# An antibody against nuclear transport factor 2

The binder covers a surface of Clonostachys nuclear transport factor 2 where phenylalanines and leucines form a hydrophobic patch, bordered by loops bearing charged side chains.

Target sequence: MAAPDIPTLVTQFVENHYLPDYDRNRGIISKYYHPQAMLTFESENHVGSEAIQAKLNSLPFQEIRHDKPNVRVQPSVTDGFVIALITGHFEASGLDKPFGFSQVFQLKVPDTLQADQFLICNDVFLLAF

Starting antibody Fv, heavy chain (VH) and light chain (VL): VH: EVQLQQSGAELVKPGASVKLSCTASGFTGRIYYLHWVKQRPEQGLEWIGRIMIQDGYKKYDPKFQGKATITADTSSNSAYLQLSSLTSEDTAVYYCSRRDILTPDDYWGQGTLVTVSA VL: DIQMTQSPSSLSASLGGKVTITCKASQDIRNYLAWYQHKPGKGPRLLIHYASKLQPGIPSRFSGSGSGRDYSFSISNLEPEDIATYYCLQNSSLSTFGGGTKLEIK

The predicted pose of the binder on its target:
Amino acid sequence: MAAPDIPTLVTQFVENHYLPDYDRNRGIISKYYHPQAMLTFESENHVGSEAIQAKLNSLPFQEIRHDKPNVRVQPSVTDGFVIALITGHFEASGLDKPFGFSQVFQLKVPDTLQADQFLICNDVFLLAF
Amino acid sequence: EVQLQQSGAELVKPGASVKLSCTASGFTGRIYYLHWVKQRPEQGLEWIGRIMIQDGYKKYDPKFQGKATITADTSSNSAYLQLSSLTSEDTAVYYCSRRDILTPDDYWGQGTLVTVSA
Amino acid sequence: DIQMTQSPSSLSASLGGKVTITCKASQDIRNYLAWYQHKPGKGPRLLIHYASKLQPGIPSRFSGSGSGRDYSFSISNLEPEDIATYYCLQNSSLSTFGGGTKLEIK
């Protein structure tokens, strides 16, 4: 059986690791972020995995659930990195309806090629509706 | 500095309609609910309804169905509460309140007094 | 339609003391409950959301607790600026205020 290609591994990272951990326990999500990562959350920039964790902990969603997303992956011009575009929807308590989102990751591809070992170096998040 | 500015006091006759406004300035959040709340003299707060400004999706307390109409104008960052078929029971202070969906922030306008008098 | 029963409707206490206000929902609201302070001539002020989470800038002498249908709000070390009417608000689907508790300090 051939080894999975990078887009398949990225899709597994997002669908099987990042989003489920986000929904189950957002307080540990910084484990997927490079120590110097940058999150642009709507119009705000947060630099470093600690600041990113603090921002994500501040969100008012106590019960949140992501639907299965669409993921598209493109190699970066920098070797060992990829760009992932993620679009999807989530539900949260207190919201009238599911909300859409778009999110872009720059990911460092792990030497191990294990889906749970990608590192997020850049994260751009926007709500869509 | 963030601000919700409500329109001025209204003195209106029974049977008429009135339209109140709430204008946001200084906010950076793109996606938020705007709520309307009523307080009659010497009474508690009553939630009227809300609108998500960006898509116009609205919900009302059943008691205000047919009485209240909430609308919005994104180009002016304004929301409106229209009250129809006014009676003395509609004499109250009406507050607008803004809640962004991505922050715990909660902001209130100064209130608008509506007096319904013959 | 969710009803909120807030008790007591009024309350008098001494400076430095502690008061507790309760709200009971007609059905499980899964901690989607807020506590507001309202003073004459001003808009309401959010103190606590999600039953127990203090808003930024709110003193720790304010606290909230509860689950399911039964919720409590307490103010310890009462100060003169705490004279106000307090409301719970459920927001699990629509929103419903409790009837309010007028606090006086003697």

Numbering runs sequentially along each chain, without an antibody numbering scheme. All structures and effects here come from computational prediction, and none has been confirmed by experiment. Each design is built from and compared with the reference, the best design so far.

## The CDR-H3 loop and its neighbours

The first design carries heavy-chain Tyr33→Gln and Leu102→Met and is a far poorer predicted binder. In the reference, Tyr33 hydrogen-bonds to the backbone of target Asp96, while Leu102 nestles among target Phe41, Glu42, Phe61 and Leu127. Both replacements are more flexible and may fit less snugly, but the variant has no reliable modelled position to confirm this.

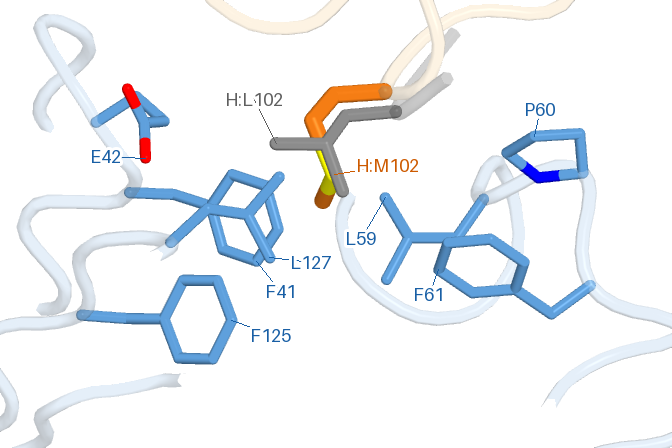
Heavy-chain Leu102→Met, overlaid on the earlier pose near target Phe41, Phe61 and Leu127, with the old side chain gray, the new one orange and target residues blue. The close-ups each come from a single predicted structure, whose polar contacts are dashed; the discussion ignores those that don't recur across predictions.

With heavy-chain Thr103→Tyr and light-chain Arg30→Asn, the design underperforms in silico. Thr103 only grazes target Pro60, whereas Arg30 forms a salt bridge with target Glu63. Neutral asparagine cannot keep that charge pair and tyrosine adds bulk, but the uncertain placement leaves the cause open.

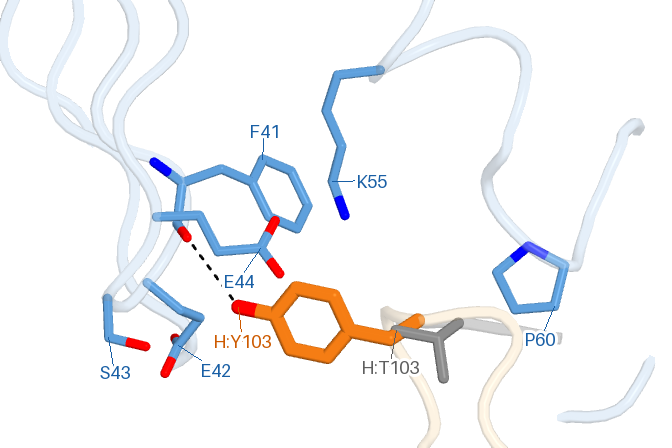
Heavy-chain Thr103→Tyr near target Glu42, Lys55 and Pro60.

Heavy-chain Ile101→Tyr, Leu102→His and Pro104→Ala give a much poorer predicted binder. Ile101 normally rests against target Leu95, Phe99 and Leu127, and Pro104 brushes target Ser58 and Pro60. No trustworthy complex emerges. Polar rings at 101 and 102 plausibly suit the oily patch badly, and losing proline may loosen the loop.

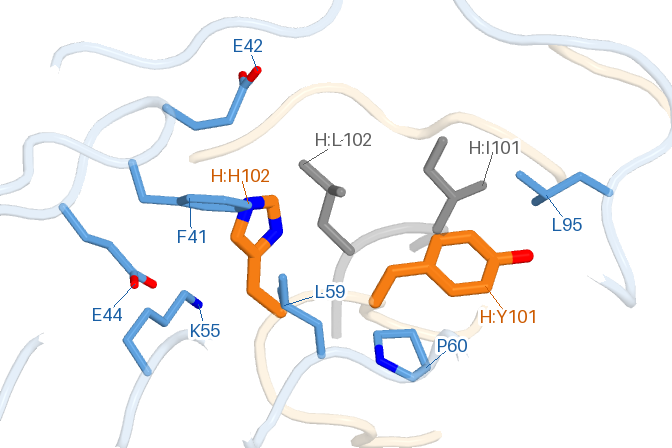
Heavy-chain Ile101→Tyr and Leu102→His, overlaid on the earlier pose near target Phe41, Leu59 and Leu95.

A design pairing heavy-chain Arg30→Tyr with light-chain Asn91→Leu underperforms heavily in silico. This arginine makes a salt bridge with target Glu42 and a hydrogen bond to the backbone of target Leu127, while Asn91 merely skims target Gly94. The missing charge is the likelier cause, though the new binding arrangement is unresolved.

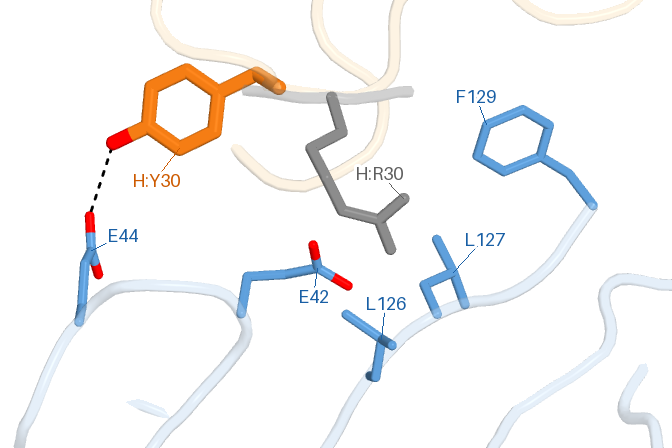
Heavy-chain Arg30→Tyr near target Glu42, Leu126 and Leu127.

Heavy-chain Ile101→Trp with Pro104→His also yields a far poorer predicted binder, with no dependable placement. Tryptophan is hydrophobic, but may be too large for the space isoleucine fills beside target Leu95 and Phe99. Histidine meanwhile removes proline's constraint on the backbone.

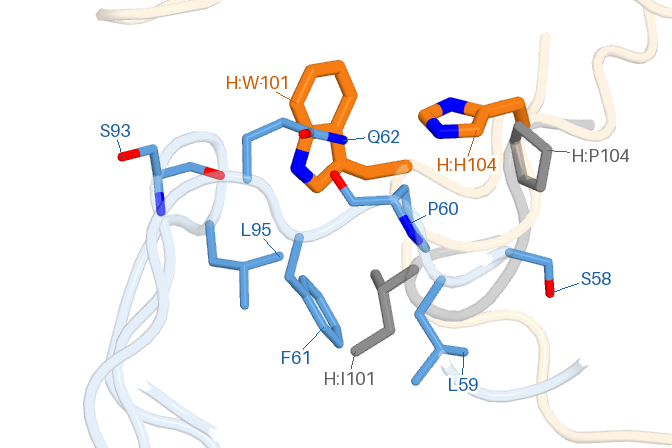
Heavy-chain Ile101→Trp and Pro104→His, overlaid on the earlier pose near target Pro60, Phe61 and Leu95.

## Around target Asp96 and Phe99

Combining heavy-chain Met52→Leu with light-chain Ser92→Gln makes a far better predicted binder, and this becomes the reference. Leu52 keeps methionine's contact with target Phe99 and also meets target Lys97. Light-chain position 92 has no lasting target contact before or after. A closer fit by the branched, less flexible leucine is a reasonable inference, although neither mutation is tested alone.

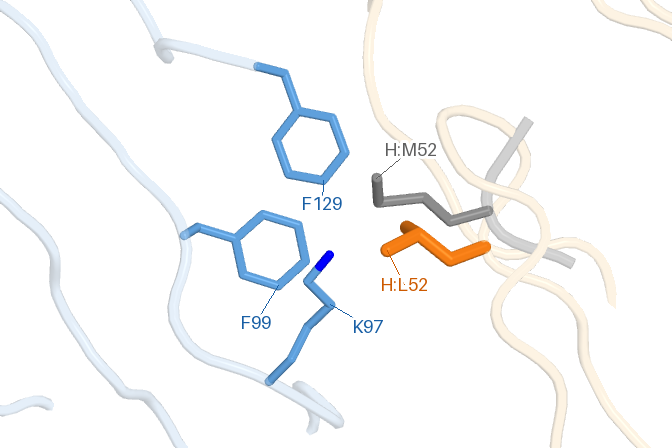
Heavy-chain Met52→Leu near target Lys97, Phe99 and Phe129.

Heavy-chain Arg30→Tyr, Tyr33→Phe and Arg50→Ile together underperform by a wide margin in silico. In the reference, Tyr33 hydrogen-bonds to target Asp96 and Arg50 forms a salt bridge with it. The replacements can supply neither interaction, and the charge facing target Glu42 goes too. These losses could explain why the model finds no convincing fit.

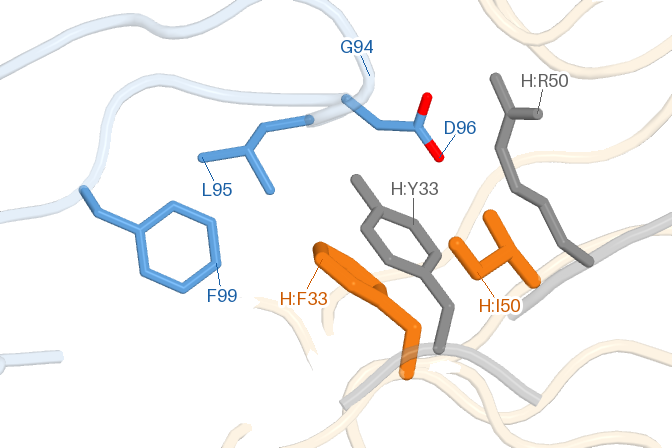
Heavy-chain Tyr33→Phe and Arg50→Ile near target Leu95, Asp96 and Phe99.

With heavy-chain Tyr33→Asn and light-chain Tyr50→Ile, predicted binding is essentially unchanged, and the reference stays. Asn33 loses the hydrogen bonds to target Asp96 and scarcely reaches it. Ile50 keeps the contact with target Gln62 and adds Pro60 and Phe61, while nearby light-chain hydrogen bonds rearrange. Gains may offset losses here, so Tyr33 is not indispensable in every setting.

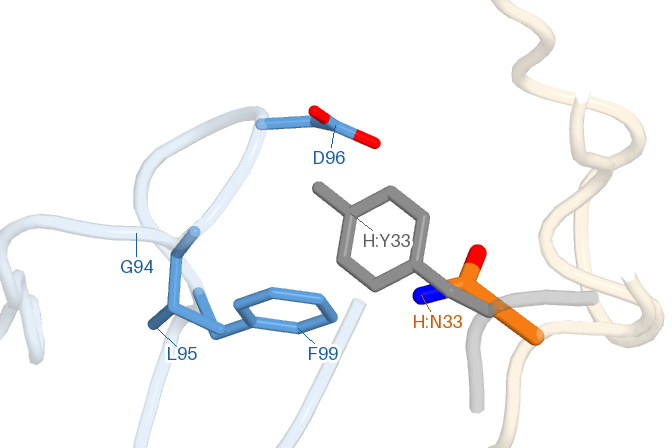
Heavy-chain Tyr33→Asn near target Gly94, Leu95 and Asp96.

The design with heavy-chain Arg30→Lys and Arg50→Leu is a poorer predicted binder. Lys30 keeps the positive charge yet loses arginine's hold on target Glu42, Leu126 and Leu127. Leu50 gives up the salt bridge and only brushes target Asp96. Position 30 seems to need arginine's reach and branched hydrogen-bonding tip, though either mutation could account for the decline.

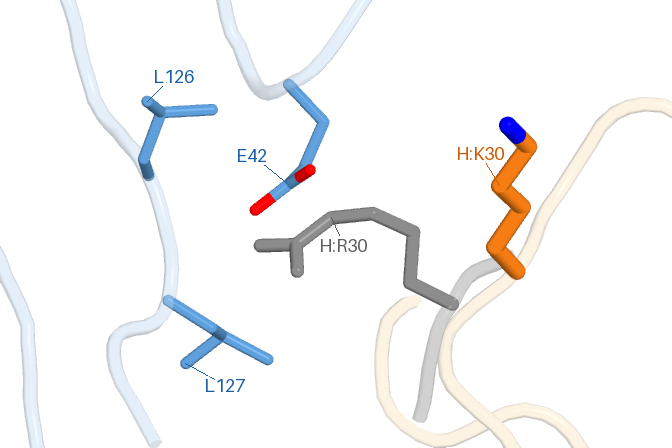
Heavy-chain Arg30→Lys near target Glu42, Leu126 and Leu127.

## The hydrophobic patch and its rim

Heavy-chain Ile31→Trp and Leu102→Met, joined by light-chain His49→Ser, underperform in silico. Trp31 retains target Phe99, Leu127 and Phe129 and adds Ala128. Met102 gains target Leu59 and Phe125 but leaves Glu42. Ser49 loses a faint contact with target Gln62, and light-chain Lys53 loses its hydrogen bond to that residue. Broader hydrophobic contact thus does not guarantee improvement, perhaps because it disturbs the neighbours.

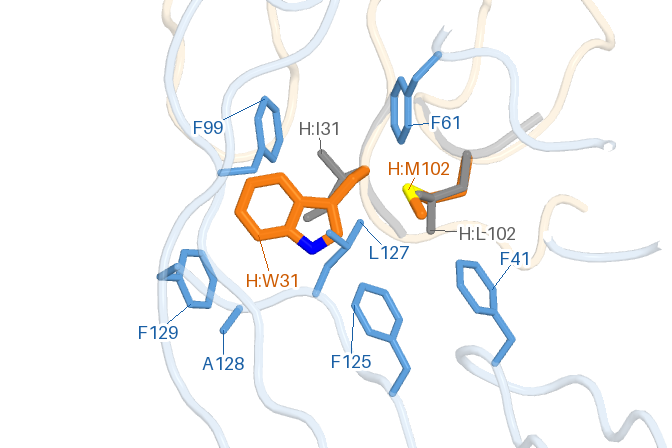
Heavy-chain Leu102→Met and Ile31→Trp near target Phe41, Phe61, Phe99, Leu127 and Phe129.

A much poorer predicted binder results from heavy-chain Arg30→Phe and light-chain Tyr50→His, and its position on the target is uncertain. Phenylalanine cannot reproduce arginine's polar bonds to target Glu42 and Leu127, while histidine offers target Gln62 a smaller ring. The result fits the earlier designs lacking this arginine.

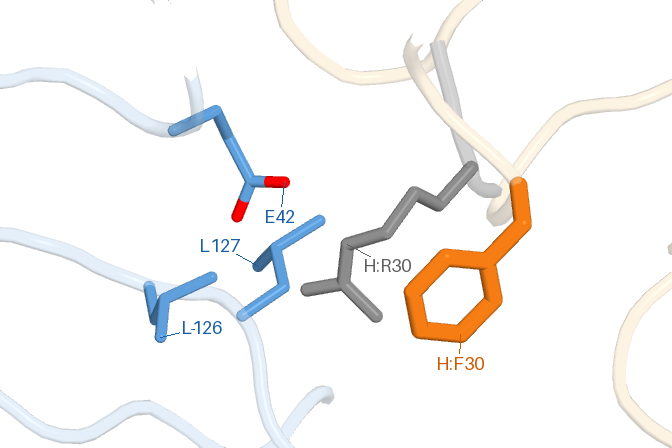
Heavy-chain Arg30→Phe near target Glu42, Leu126 and Leu127.

Heavy-chain Tyr57→Lys and Pro104→Gln with light-chain Arg30→Phe underperform severely in silico. These mutations remove a ring lying against target Asp96, the CDR-H3 proline and the salt-bridge partner of target Glu63. Without a credible modelled complex, their effects cannot be separated.

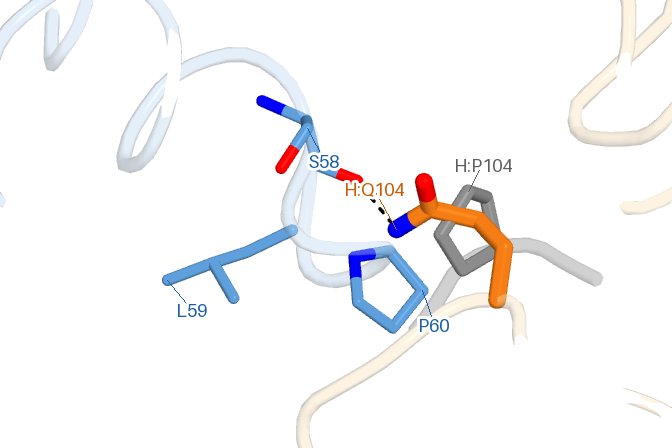
Heavy-chain Pro104→Gln near target Ser58, Leu59 and Pro60.

## Across the heavy-chain loops

The design carrying heavy-chain Leu34→Met and Thr103→Ser and light-chain Ser93→Gly outperforms the reference in silico and replaces it. Ser103 grazes target Pro60 just as threonine does, and the other positions make no persistent target contact before or after. The contacts do not explain this gain, which might come from subtle changes in loop shape.

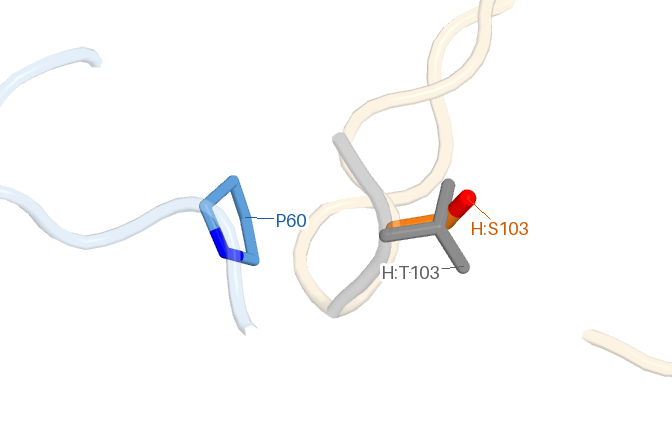
Heavy-chain Thr103→Ser near target Pro60.

Heavy-chain Ile31→Ala with Gln54→Glu produces a better predicted binder, which is carried forward. Ala31 gives up target Phe99 and Leu127 but still meets Phe129. Glu54 lies against target Phe129, as glutamine does. A smaller residue 31 may ease crowding, or the new negative charge may suit nearby target Lys97, though no salt bridge from Glu54 appears.

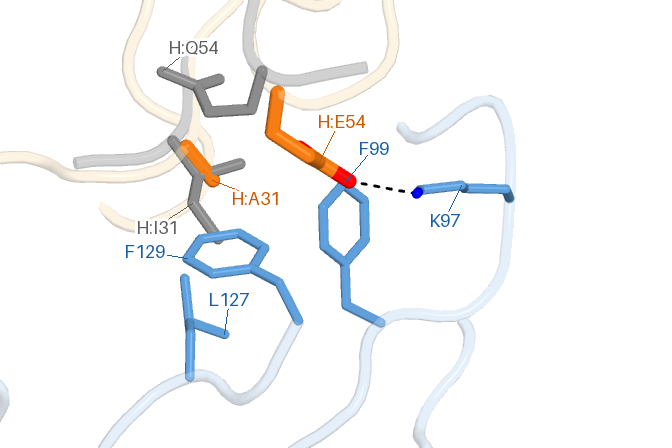
Heavy-chain Ile31→Ala and Gln54→Glu near target Lys97, Phe99, Leu127 and Phe129.

With heavy-chain Leu102→Gly and Pro104→Thr, the design is a far poorer predicted binder. Glycine exchanges leucine's contacts around target Phe41, Phe61 and Leu127 for a backbone hydrogen bond to target Lys55. Thr104 only skims target Ser58. Heavy-chain Arg30 also loses its bonds to target Glu42 and Leu127, suggesting that changes in CDR-H3 can unsettle a neighbouring loop.

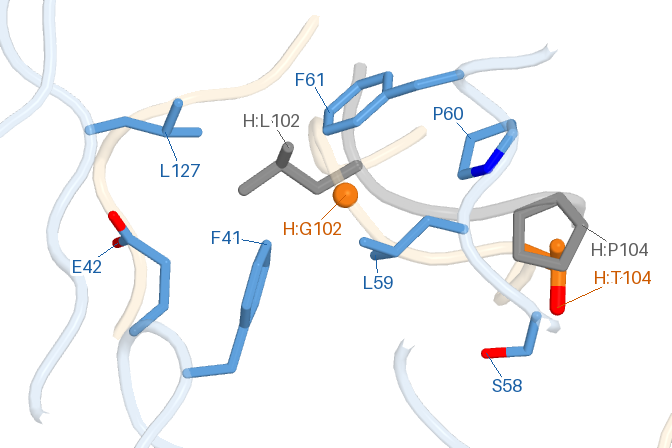
Heavy-chain Leu102→Gly and Pro104→Thr near target Phe41, Pro60, Phe61 and Leu127.

Heavy-chain Tyr33→Leu and Tyr57→Gln underperform greatly in silico. Both tyrosines lie against target Asp96, and Tyr33 hydrogen-bonds to it. Leu33 loses steady contact, Gln57 hardly reaches the aspartate, and heavy-chain Lys59 no longer rests against it. Since Asn33 is tolerated in another combination, the cost may come from weakening several neighbours of Asp96 at once.

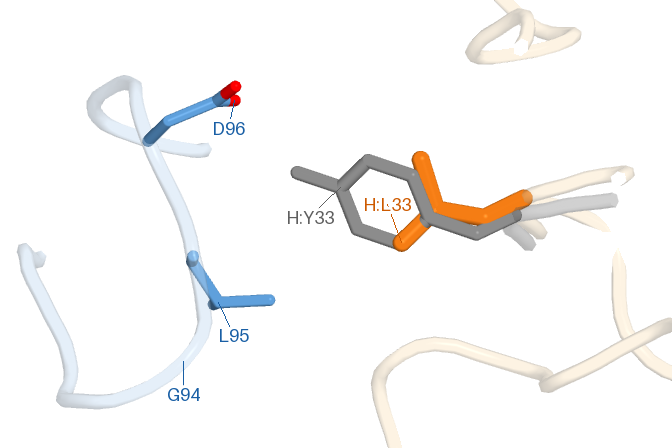
Heavy-chain Tyr33→Leu near target Gly94, Leu95 and Asp96.

## The whole interface

The best design is the reference established by heavy-chain Ile31→Ala and Gln54→Glu. It also carries heavy-chain Leu34→Met, Met52→Leu and Thr103→Ser, and light-chain Ser92→Gln and Ser93→Gly. It is a far better predicted binder than the starting antibody, with a confidently modelled interface.

Final sequences: VH: EVQLQQSGAELVKPGASVKLSCTASGFTGRAYYMHWVKQRPEQGLEWIGRILIEDGYKKYDPKFQGKATITADTSSNSAYLQLSSLTSEDTAVYYCSRRDILSPDDYWGQGTLVTVSA VL: DIQMTQSPSSLSASLGGKVTITCKASQDIRNYLAWYQHKPGKGPRLLIHYASKLQPGIPSRFSGSGSGRDYSFSISNLEPEDIATYYCLQNQGLSTFGGGTKLEIK

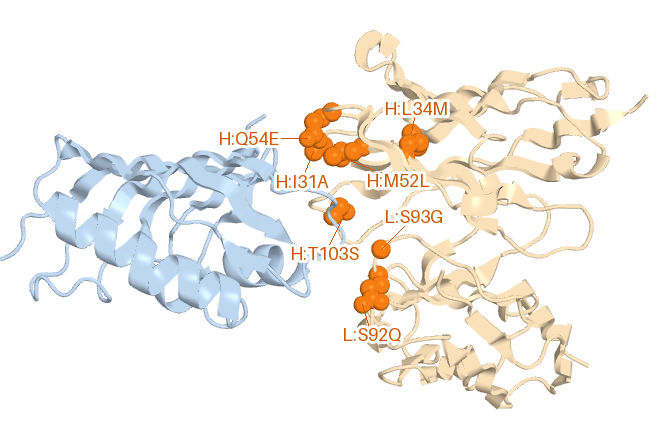
The final complex, with the target pale blue, the binder pale orange and side chains that differ from the start shown as orange spheres.

Every design changes several residues, so preferences at individual positions remain inferences. Against target Phe41, Phe61, Leu95, Phe99 and Leu127, the predictions favor medium-sized, branched hydrophobic side chains: heavy-chain Ile101, Leu102 and Leu52. Small residues suffice at heavy-chain 31 and 103.

Around that patch, they favor arginines facing the target's acids: heavy-chain Arg30 at Glu42, heavy-chain Arg50 at Asp96 and light-chain Arg30 at Glu63. Heavy-chain Tyr33, Tyr57 and Lys59 further enclose target Asp96, and heavy-chain Asp55 pairs with target Lys97. Light-chain Tyr32, Tyr50 and Lys53 cover target Gln62.

The predictions disfavor designs that replace those arginines, put large rings at heavy-chain 31, 101 or 103, exchange heavy-chain Leu102 or Pro104, or remove both tyrosines beside target Asp96.